# Antibody variants against a Methylobacterium histidine kinase

The target was a histidine kinase from Methylobacterium, or possibly a single domain of it. The site was largely helical, with nonpolar patches set among charged side chains, and the binder was an antibody Fv. All structures and binding outcomes here were predicted by computer, not measured in an experiment.

Target sequence: MSVSDILNRACQSEGEEPAIVRLGHHAIELWRAAEEIGDPSLLAALRPLVEHIGRALARDVADEACMDDTLH

Starting design: VH: QVQLVQSGAEVKKPGASVKVSCKASGYTFIVSSMHWVRQAPGQGLEWMGYIGLFGGATSYHQNFKDRVTMTRDTSISTAYMELSRLRSDDTAVYYCARENLWASAGDDKFIWGQGTTVTVSS VL: DIVMSQSPSSLSASVGDRVTITCKSSQSLDSYFDGNPDLAWYQQKPGKSPKLLIYWGSTLQSGVPDRFSGSGSGTDFTLTISSLQPEDFATYYCQQYYLLWTFGQGTKLEIK

Computed backbone of the complex, before any changes:
């Protein structure tokens, strides 16, 4: 189960959303917008930030309630 | 866990086109770019370009810009690479590959398809 | 394009040898935010897809034996195999993913 899978599904279930999860959703939207623009230099600039957020999410999300919903 | 499964081998004549598919399994098609890389027999890895799977923007290497088209169909989690005006030196294995920006335990940082052999001969 | 220059082009070594392959990029691969280089190493055997060994310059992919290690930053990178095994016969590639993708030319490792 990936962090992307967790963010894509689990936090739709309740209105209460930890700040790190909100940050993950914003990082996804930044990456998506940059891909739509199609500027490789913008993606290069965003990659380390998005990767850093993903690592932080992986640590924190391992203990979050949203985690149980995304694996069979 | 994402897997990339490519379409089967193709045999083509010079001047024809080939369209290779790459189907992603799982949930994660939405936040990534799909890259295409080819490898001629006995040669190294040659990056061809990418398509943003979400917005569909493309960036093609100069060597392929006039002959390659990359598309995707998000409804079936599939990316396509079409190479036109084939020549014998387009004989190669064609790979799709994806960067997993948020790799978790058990996932590779880069996920590669199994490869599709395209043979161009008279 | 960021040019990736690999050396040597080929080498022969014996089981148990320490092997070093180098890769140089035409510009820094260190990421602006966290300094990790956007540099990966692959092993490829005939008829197979490339197998990821190392990413971020030095991070070992899960399931890869720890005799493989990566080092370097900026423009200079090294893959080391500390004690060569018979199954390590393969071609090795470096890859930058800082700006688009570029691969090194490959290093063919032959076991004596």
């Amino acid at each position: 189960m990936s962090v992307s899978d967790i963010l894509n599904r689990a936090c739709q279930s309740e209105g209460e959303e930890p700040a790190i999860v909100r940050l993950g959703h914003h990082a996804i939207e930044l990456w998506r917008a940059a891909e739509e623009i199609g500027d490789p230099s913008l993606l290069a600039a965003l990659r380390p930030l998005v990767e850093h957020i993903g690592r932080a999410l992986a640590r924190d999300v391992a203990d979050e309630a949203c985690m149980d919903d995304t694996l069979h | 866990q994402v897997q990339l499964v490519q379409s089967g081998a193709e045999v083509k004549k010079p001047g024809a086109s080939v369209k290779v598919s790459c189907k992603a399994s799982g949930y994660t098609f939405i936040v990534s770019s799909m890259h295409w890389v080819r490898q001629a027999p006995g040669q190294g890895l040659e990056w061809m370009g990418y398509i943003g799977l979400f917005g569909g923007a493309t960036s093609y290497h100069q060597n392929f810009k006039d002959r390659v088209t990359m598309t995707r169909d998000t409804s079936i989690s599939t990316a396509y690479m079409e190479l036109s005006r084939l020549r014998s030196d387009d004989t190669a294995v064609y790979y799709c590959a994806r960067e997993n920006l948020w790799a978790s335990a058990g996932d590779d940082k880069f996920i590669w398809g199994q490869g599709t052999t395209v043979t161009v001969s008279s | 394009d960021i040019v990736m220059s690999q050396s040597p082009s080929s080498l022969s070594a014996s089981v148990g040898d320490r092997v070093t392959i180098t890769c140089k990029s035409s510009q820094s691969l260190d990421s602006y935010f966290d300094g990790n280089p956007d540099l990966a190493w692959y092993q490829q055997k005939p008829g197979k897809s490339p197998k990821l060994l190392i990413y971020w310059g030095s991070t070992l992919q899960s399931g890869v034996p720890d005799r493989f290690s990566g080092s370097g930053s900026g423009t200079d990178f090294t893959l080391t195999i500390s004690s060569l095994q018979p199954e390590d016969f393969a071609t090795y590639y470096c890859q930058q993913y800082y700006l688009l993708w570029t691969f090194g030319q490959g290093t063919k490792l032959e076991i004596k």

Numbering runs sequentially along each chain, not by an antibody scheme. Antibody residues are marked heavy or light, and unmarked residues belong to the target.

## The light-chain loops and CDR-H2

The first variant combined light Y32->F with light Y97->V and was, by the model, about as likely to bind as the start, so neither change was kept. Light Y32 had only grazed P48, and phenylalanine found no lasting contact. Light V97 gave up the tyrosine's packing against R47 but still hydrogen-bonded to it through the backbone, which suggested that the ring added little.

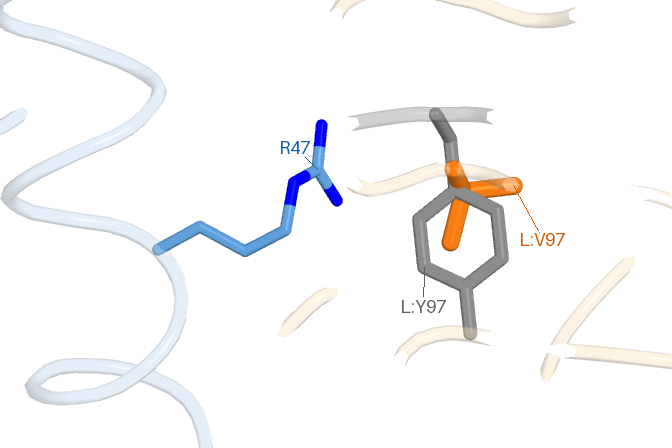
Light Y97->V beside target R47, with the old side chain gray, the new one orange and target residues blue. These views use one predicted model apiece and draw its polar contacts as dashes; the text goes by what most predictions agree on, which may be fewer bonds.

Heavy G52->N together with light L99->Q made binding less likely in the model, and the starting design stayed. Heavy G52 had lain just within reach of E35, while light L99 had rested on P40 and S41. The variant could not be placed reliably on the target, so its contacts were unknown. Crowding at the glycine or the loss of a nonpolar contact could have been responsible.

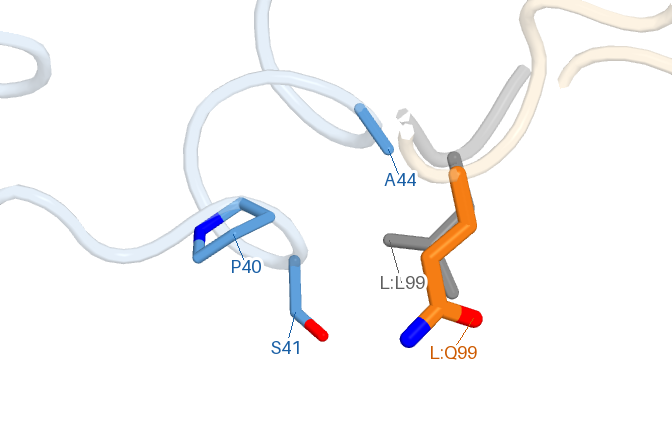
Light L99->Q near target P40, S41 and A44, with the variant laid onto the earlier design's pose.

With light F33->L, the model found binding more likely, and this became the best design so far. Leucine met P48, L49 and H52 just as phenylalanine had. Next door, light Y32 now packed against P48 and hydrogen-bonded to the backbone of A45. The smaller side chain may have let CDR-L1 settle against the helix while still covering the same patch.

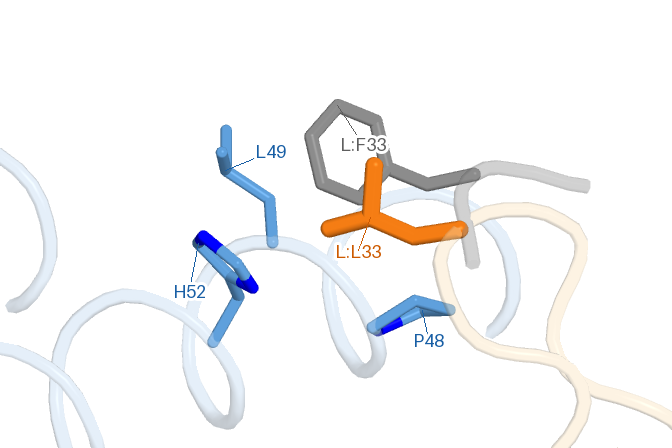
Light F33->L with target P48, L49 and H52.

Heavy F54->D and heavy A103->F came as a pair and raised the predicted likelihood of binding, so both were carried forward. Heavy D54 lay against R32, as the phenylalanine had, while heavy position 103 had no persistent target contact before or after. Elsewhere, light D38 gained a salt bridge to R47, and light Y32 lost its recently formed contacts. An acid beside an arginine made chemical sense, but neither change was tested alone, so neither could take the credit.

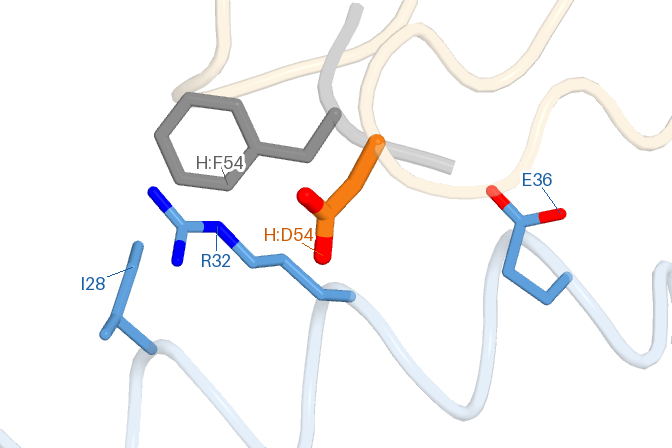
Heavy F54->D with target I28, R32 and E36.

## Around CDR-H3 and CDR-H1

A variant carrying heavy D54->E and heavy L101->V was less likely to bind, by the model, and was dropped. The longer acid stayed against R32 and formed a salt bridge with it. Heavy L101 had spanned W31, R47, V50 and E51, whereas the shorter valine reached only W31 and V50. The lost packing may have outweighed the new ion pair, though the two effects were not separated.

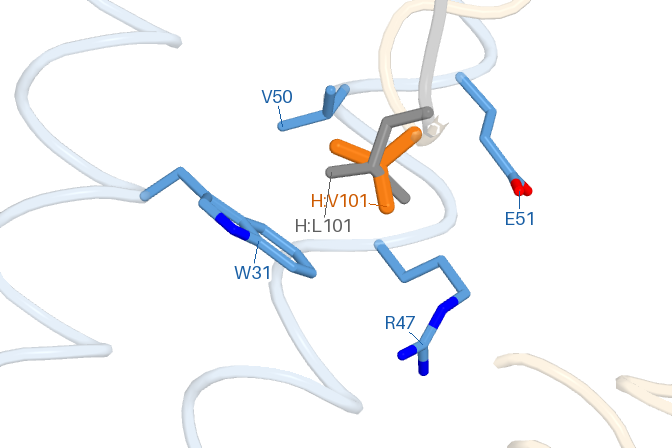
Heavy L101->V among target W31, R47, V50 and E51.

Heavy W102->F left the modelled chance of binding about the same, and tryptophan was retained. In the best design so far, the indole lay against V3, G24, V50, I53, G54 and L57 and hydrogen-bonded to the backbone of V50. Glycines in a helix leave room for a bulky group to lie close to the main chain. Phenylalanine lost the hydrogen bond, along with I53 and L57, but picked up L7, A27 and I28, apparently a fair exchange.

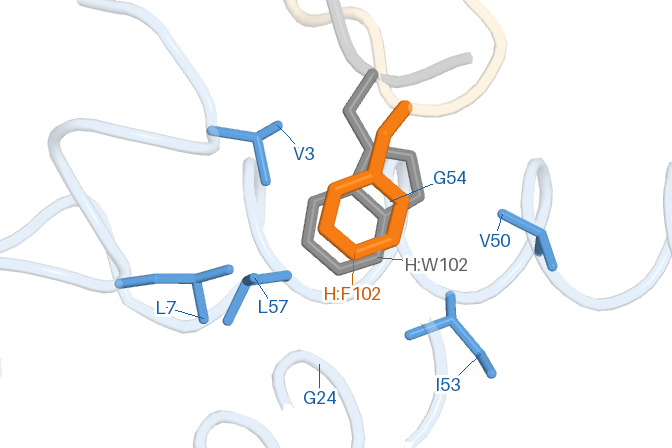
Heavy W102->F with target V3, L7, G24, V50, I53, G54 and L57.

The model also rated heavy W102->M about as likely to bind, and it was not adopted. Methionine touched only V50, I53 and G54, and heavy A57 lost its contact with E36. A flexible, nonpolar side chain seemed to serve in this hollow even without an aromatic ring.

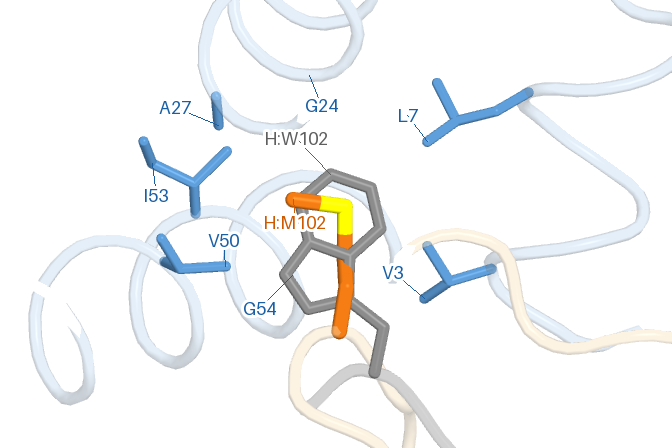
Heavy W102->M with target V3, L7, G24, A27, V50, I53 and G54.

After heavy W102->T, binding was predicted to be less likely, and the change was discarded. Of the tryptophan's partners, threonine kept just V3 and G54, and neighbouring heavy L101 came away from E51. This short, partly polar side chain probably left too much of the hollow empty.

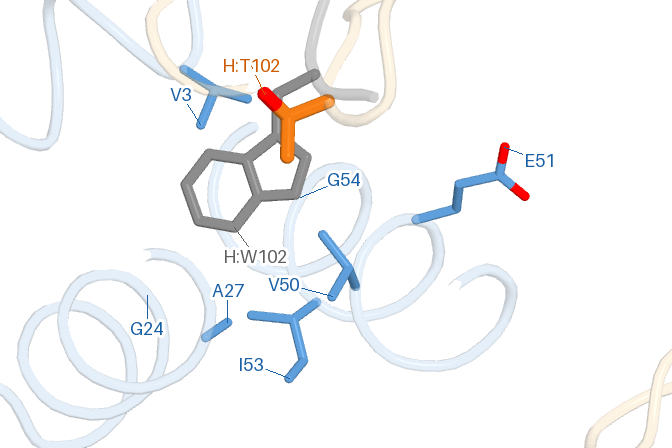
Heavy W102->T with target V3, G24, A27, V50, E51, I53 and G54.

In CDR-H1, heavy S32->I lowered the computed likelihood of binding, so serine stayed. It had only brushed W31 and E35, whereas isoleucine packed against W31. The contacts did not explain the result, although a bulky, branched residue might have strained the loop.

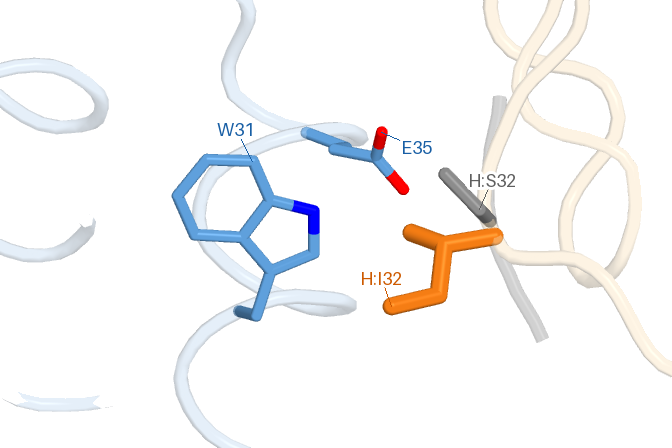
Heavy S32->I beside target W31 and E35.

Heavy W102->H gave a variant that the model judged less likely to bind, and it was set aside. The tryptophan's broad packing and hydrogen bond gave way to glancing contacts with V3, G54 and R55. Histidine is aromatic but fairly polar, so its contrast with methionine suggested that nonpolar bulk mattered more here than a ring.

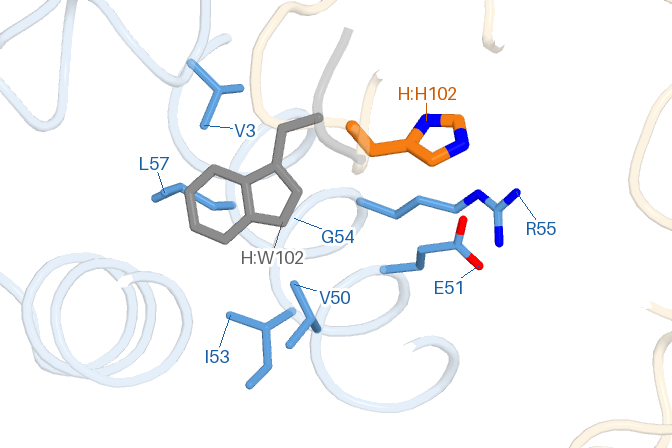
Heavy W102->H with target V3, V50, E51, I53, G54, R55 and L57.

When heavy W102->F was joined by heavy S104->M, the predicted chance of binding fell, and the pair was not kept. Phenylalanine again occupied the hollow, against V3, L7, I28, V50 and G54. Methionine traded the serine's hydrogen bond to the backbone of M1 for packing against A58. Heavy E99 gained packing with R47, but heavy L101 lost E51 and light Y32 lost a contact with A45. Since the phenylalanine alone had made little difference, the change at heavy position 104 was the likelier cause, at least in this combination.

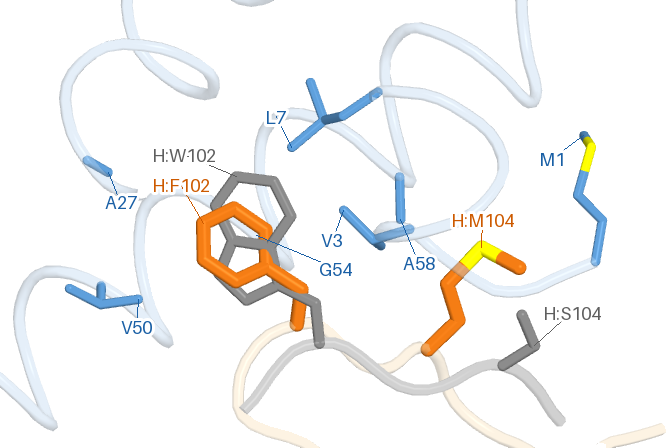
Heavy W102->F and heavy S104->M with target M1, V3, L7, A27, V50, G54 and A58.

Heavy S32->G with light L99->F was less likely to bind, according to the model, and the best design so far stood. Glycine skimmed W31 and E35 much as serine had, and light F99 reached S41 as well as P40. Heavy Y50 gained a contact with L43, heavy W102 one with A27, and light Y32 a hydrogen bond to the backbone of A45. Against that, light D38 lost its salt bridge to R47, and light Y98 left A44. Those losses or a looser CDR-H1 might have been to blame, but the paired changes left the cause open.

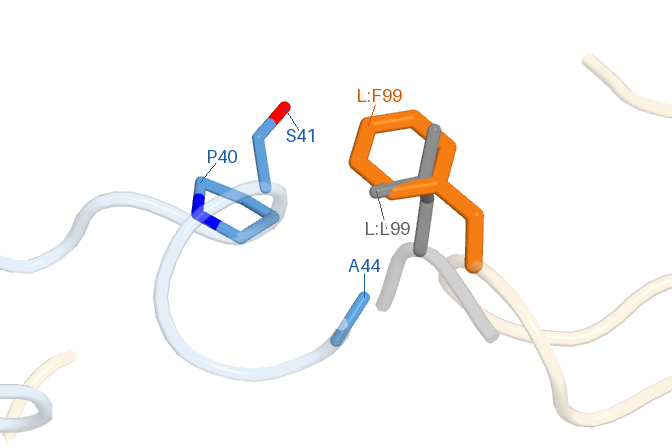
Light L99->F beside target P40, S41 and A44.

Pairing heavy T28->A with heavy F103->Y scarcely moved the modelled likelihood of binding, and neither was taken up. Alanine could not make the threonine's hydrogen bond to S4, and tyrosine, like the phenylalanine before it, had no stable hold on the target. Heavy A57 also lost E36, and light S31 lost P48. These contacts appeared to be dispensable.

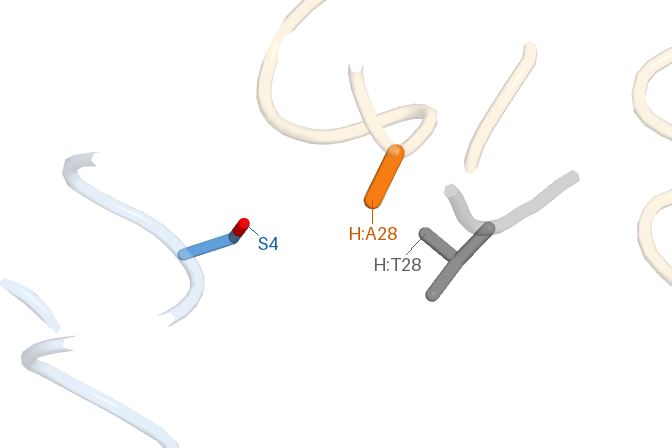
Heavy T28->A beside target S4.

With heavy W102->Y, binding was about as likely as before in the model, so tryptophan remained. Tyrosine lay against V3, L7, I28, V50 and G54, and a hydrogen bond to the backbone of G24 replaced the one to V50. This fitted a hollow that accepted a range of large, mostly nonpolar side chains.

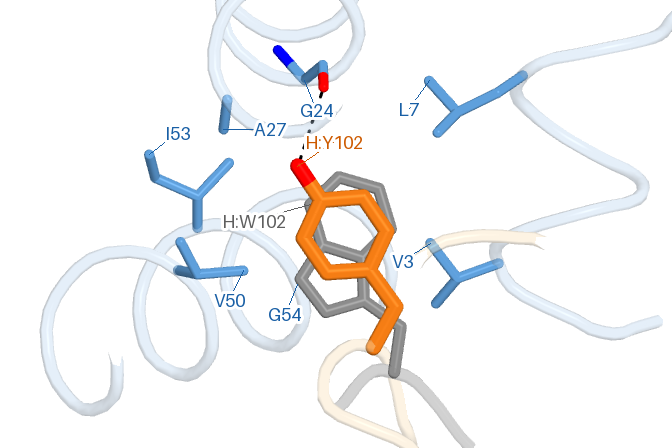
Heavy W102->Y with target V3, L7, G24, A27, V50, I53 and G54.

## CDR-H2 and the light-chain rim

Heavy G55->S made the antibody more likely to bind, by the model, and gave a new best design so far. Glycine had made only a faint contact with E36. Serine packed against R32 and hydrogen-bonded to E35, so the gain plausibly came from placing a small hydroxyl group against this charged stretch of helix.

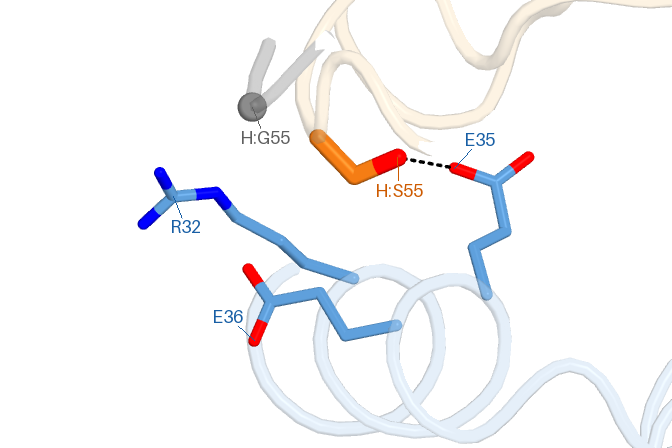
Heavy G55->S with target R32, E35 and E36, the old binder laid onto the new pose.

Light L33->Y brought no real shift in the predicted chance of binding, and leucine was kept. In this design leucine touched P48 and H52, and tyrosine added L49. The original phenylalanine had reached L49 too, so wider coverage did not account for how the side chains at this position ranked.

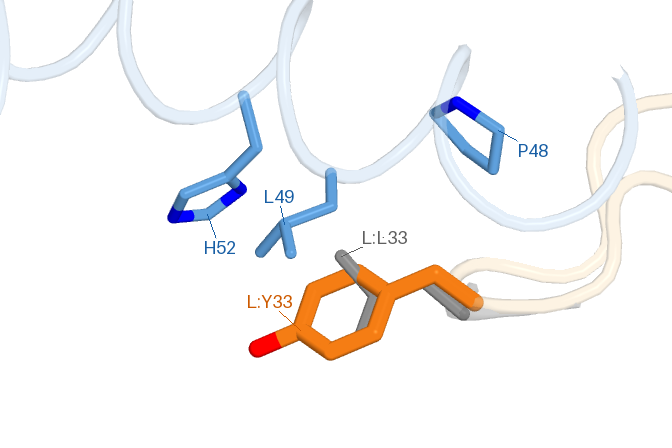
Light L33->Y with target P48, L49 and H52.

The light Y97->N variant was modelled as about equally likely to bind and was not carried forward. Its backbone hydrogen bond to R47 persisted, while heavy T28 gained a hydrogen bond to S4 and light L33 lost H52. As with valine earlier, the position seemed to contribute mainly through its backbone.

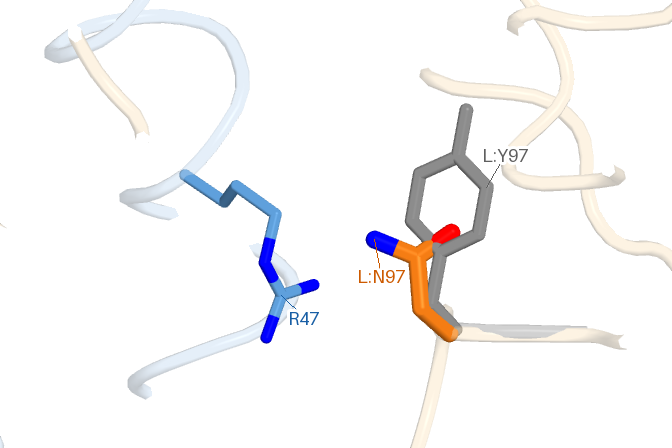
Light Y97->N beside target R47.

Light L100->E left binding roughly as likely, by the model, and leucine stayed. The leucine had rested against P40, which glutamate hardly reached. That contact appeared to count for little, since even a charged replacement was tolerated.

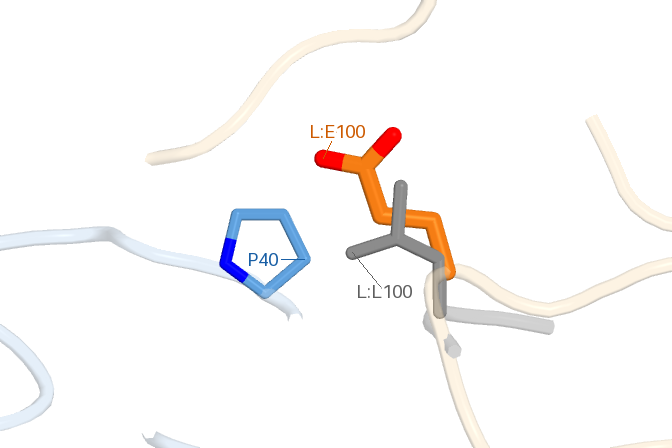
Light L100->E beside target P40.

## The whole interface

The best design overall carried light F33->L, heavy F54->D, heavy A103->F and heavy G55->S. By the model, it was far more likely to bind than the start, and its interface was predicted with confidence.

Final design: VH: QVQLVQSGAEVKKPGASVKVSCKASGYTFIVSSMHWVRQAPGQGLEWMGYIGLDSGATSYHQNFKDRVTMTRDTSISTAYMELSRLRSDDTAVYYCARENLWFSAGDDKFIWGQGTTVTVSS VL: DIVMSQSPSSLSASVGDRVTITCKSSQSLDSYLDGNPDLAWYQQKPGKSPKLLIYWGSTLQSGVPDRFSGSGSGTDFTLTISSLQPEDFATYYCQQYYLLWTFGQGTKLEIK

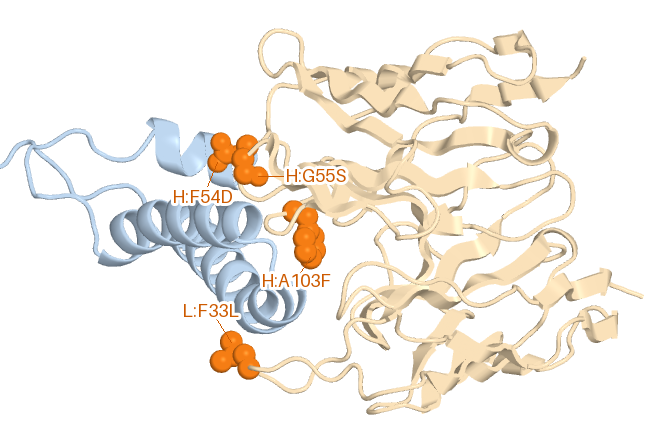
The final complex, with the target pale blue, the binder pale orange and the side chains that differ from the start as orange spheres.

The predictions favored a nonpolar core supplied by CDR-H3. Heavy position 102 needed a large, mostly hydrophobic side chain against the surface around V50 and G54. Tryptophan, phenylalanine, tyrosine and methionine fared alike there, while threonine and histidine fell short. Beside it, heavy L101 spanned W31, R47, V50 and E51, and the pair of changes that shortened it fared worse.

Around that core, the favored design matched the target's charges. Heavy D54 paired with R32, heavy E99 and light D38 with R47, heavy K109 with E51, and light D34 with R55, although of these only heavy position 54 was varied. The clearest single preferences were serine at heavy position 55, hydrogen-bonding to E35, and leucine over phenylalanine at light position 33, against P48 and H52, where tyrosine did about as well as leucine. Light positions 97 and 100 tolerated quite different side chains.

Besides a small or polar residue in the central hollow, the predictions argued against a bulky branch at heavy position 32 and, less directly, against replacing the hydrogen-bonding heavy S104. They also favored leaving light L99 in place against P40, though it was only ever changed alongside another residue.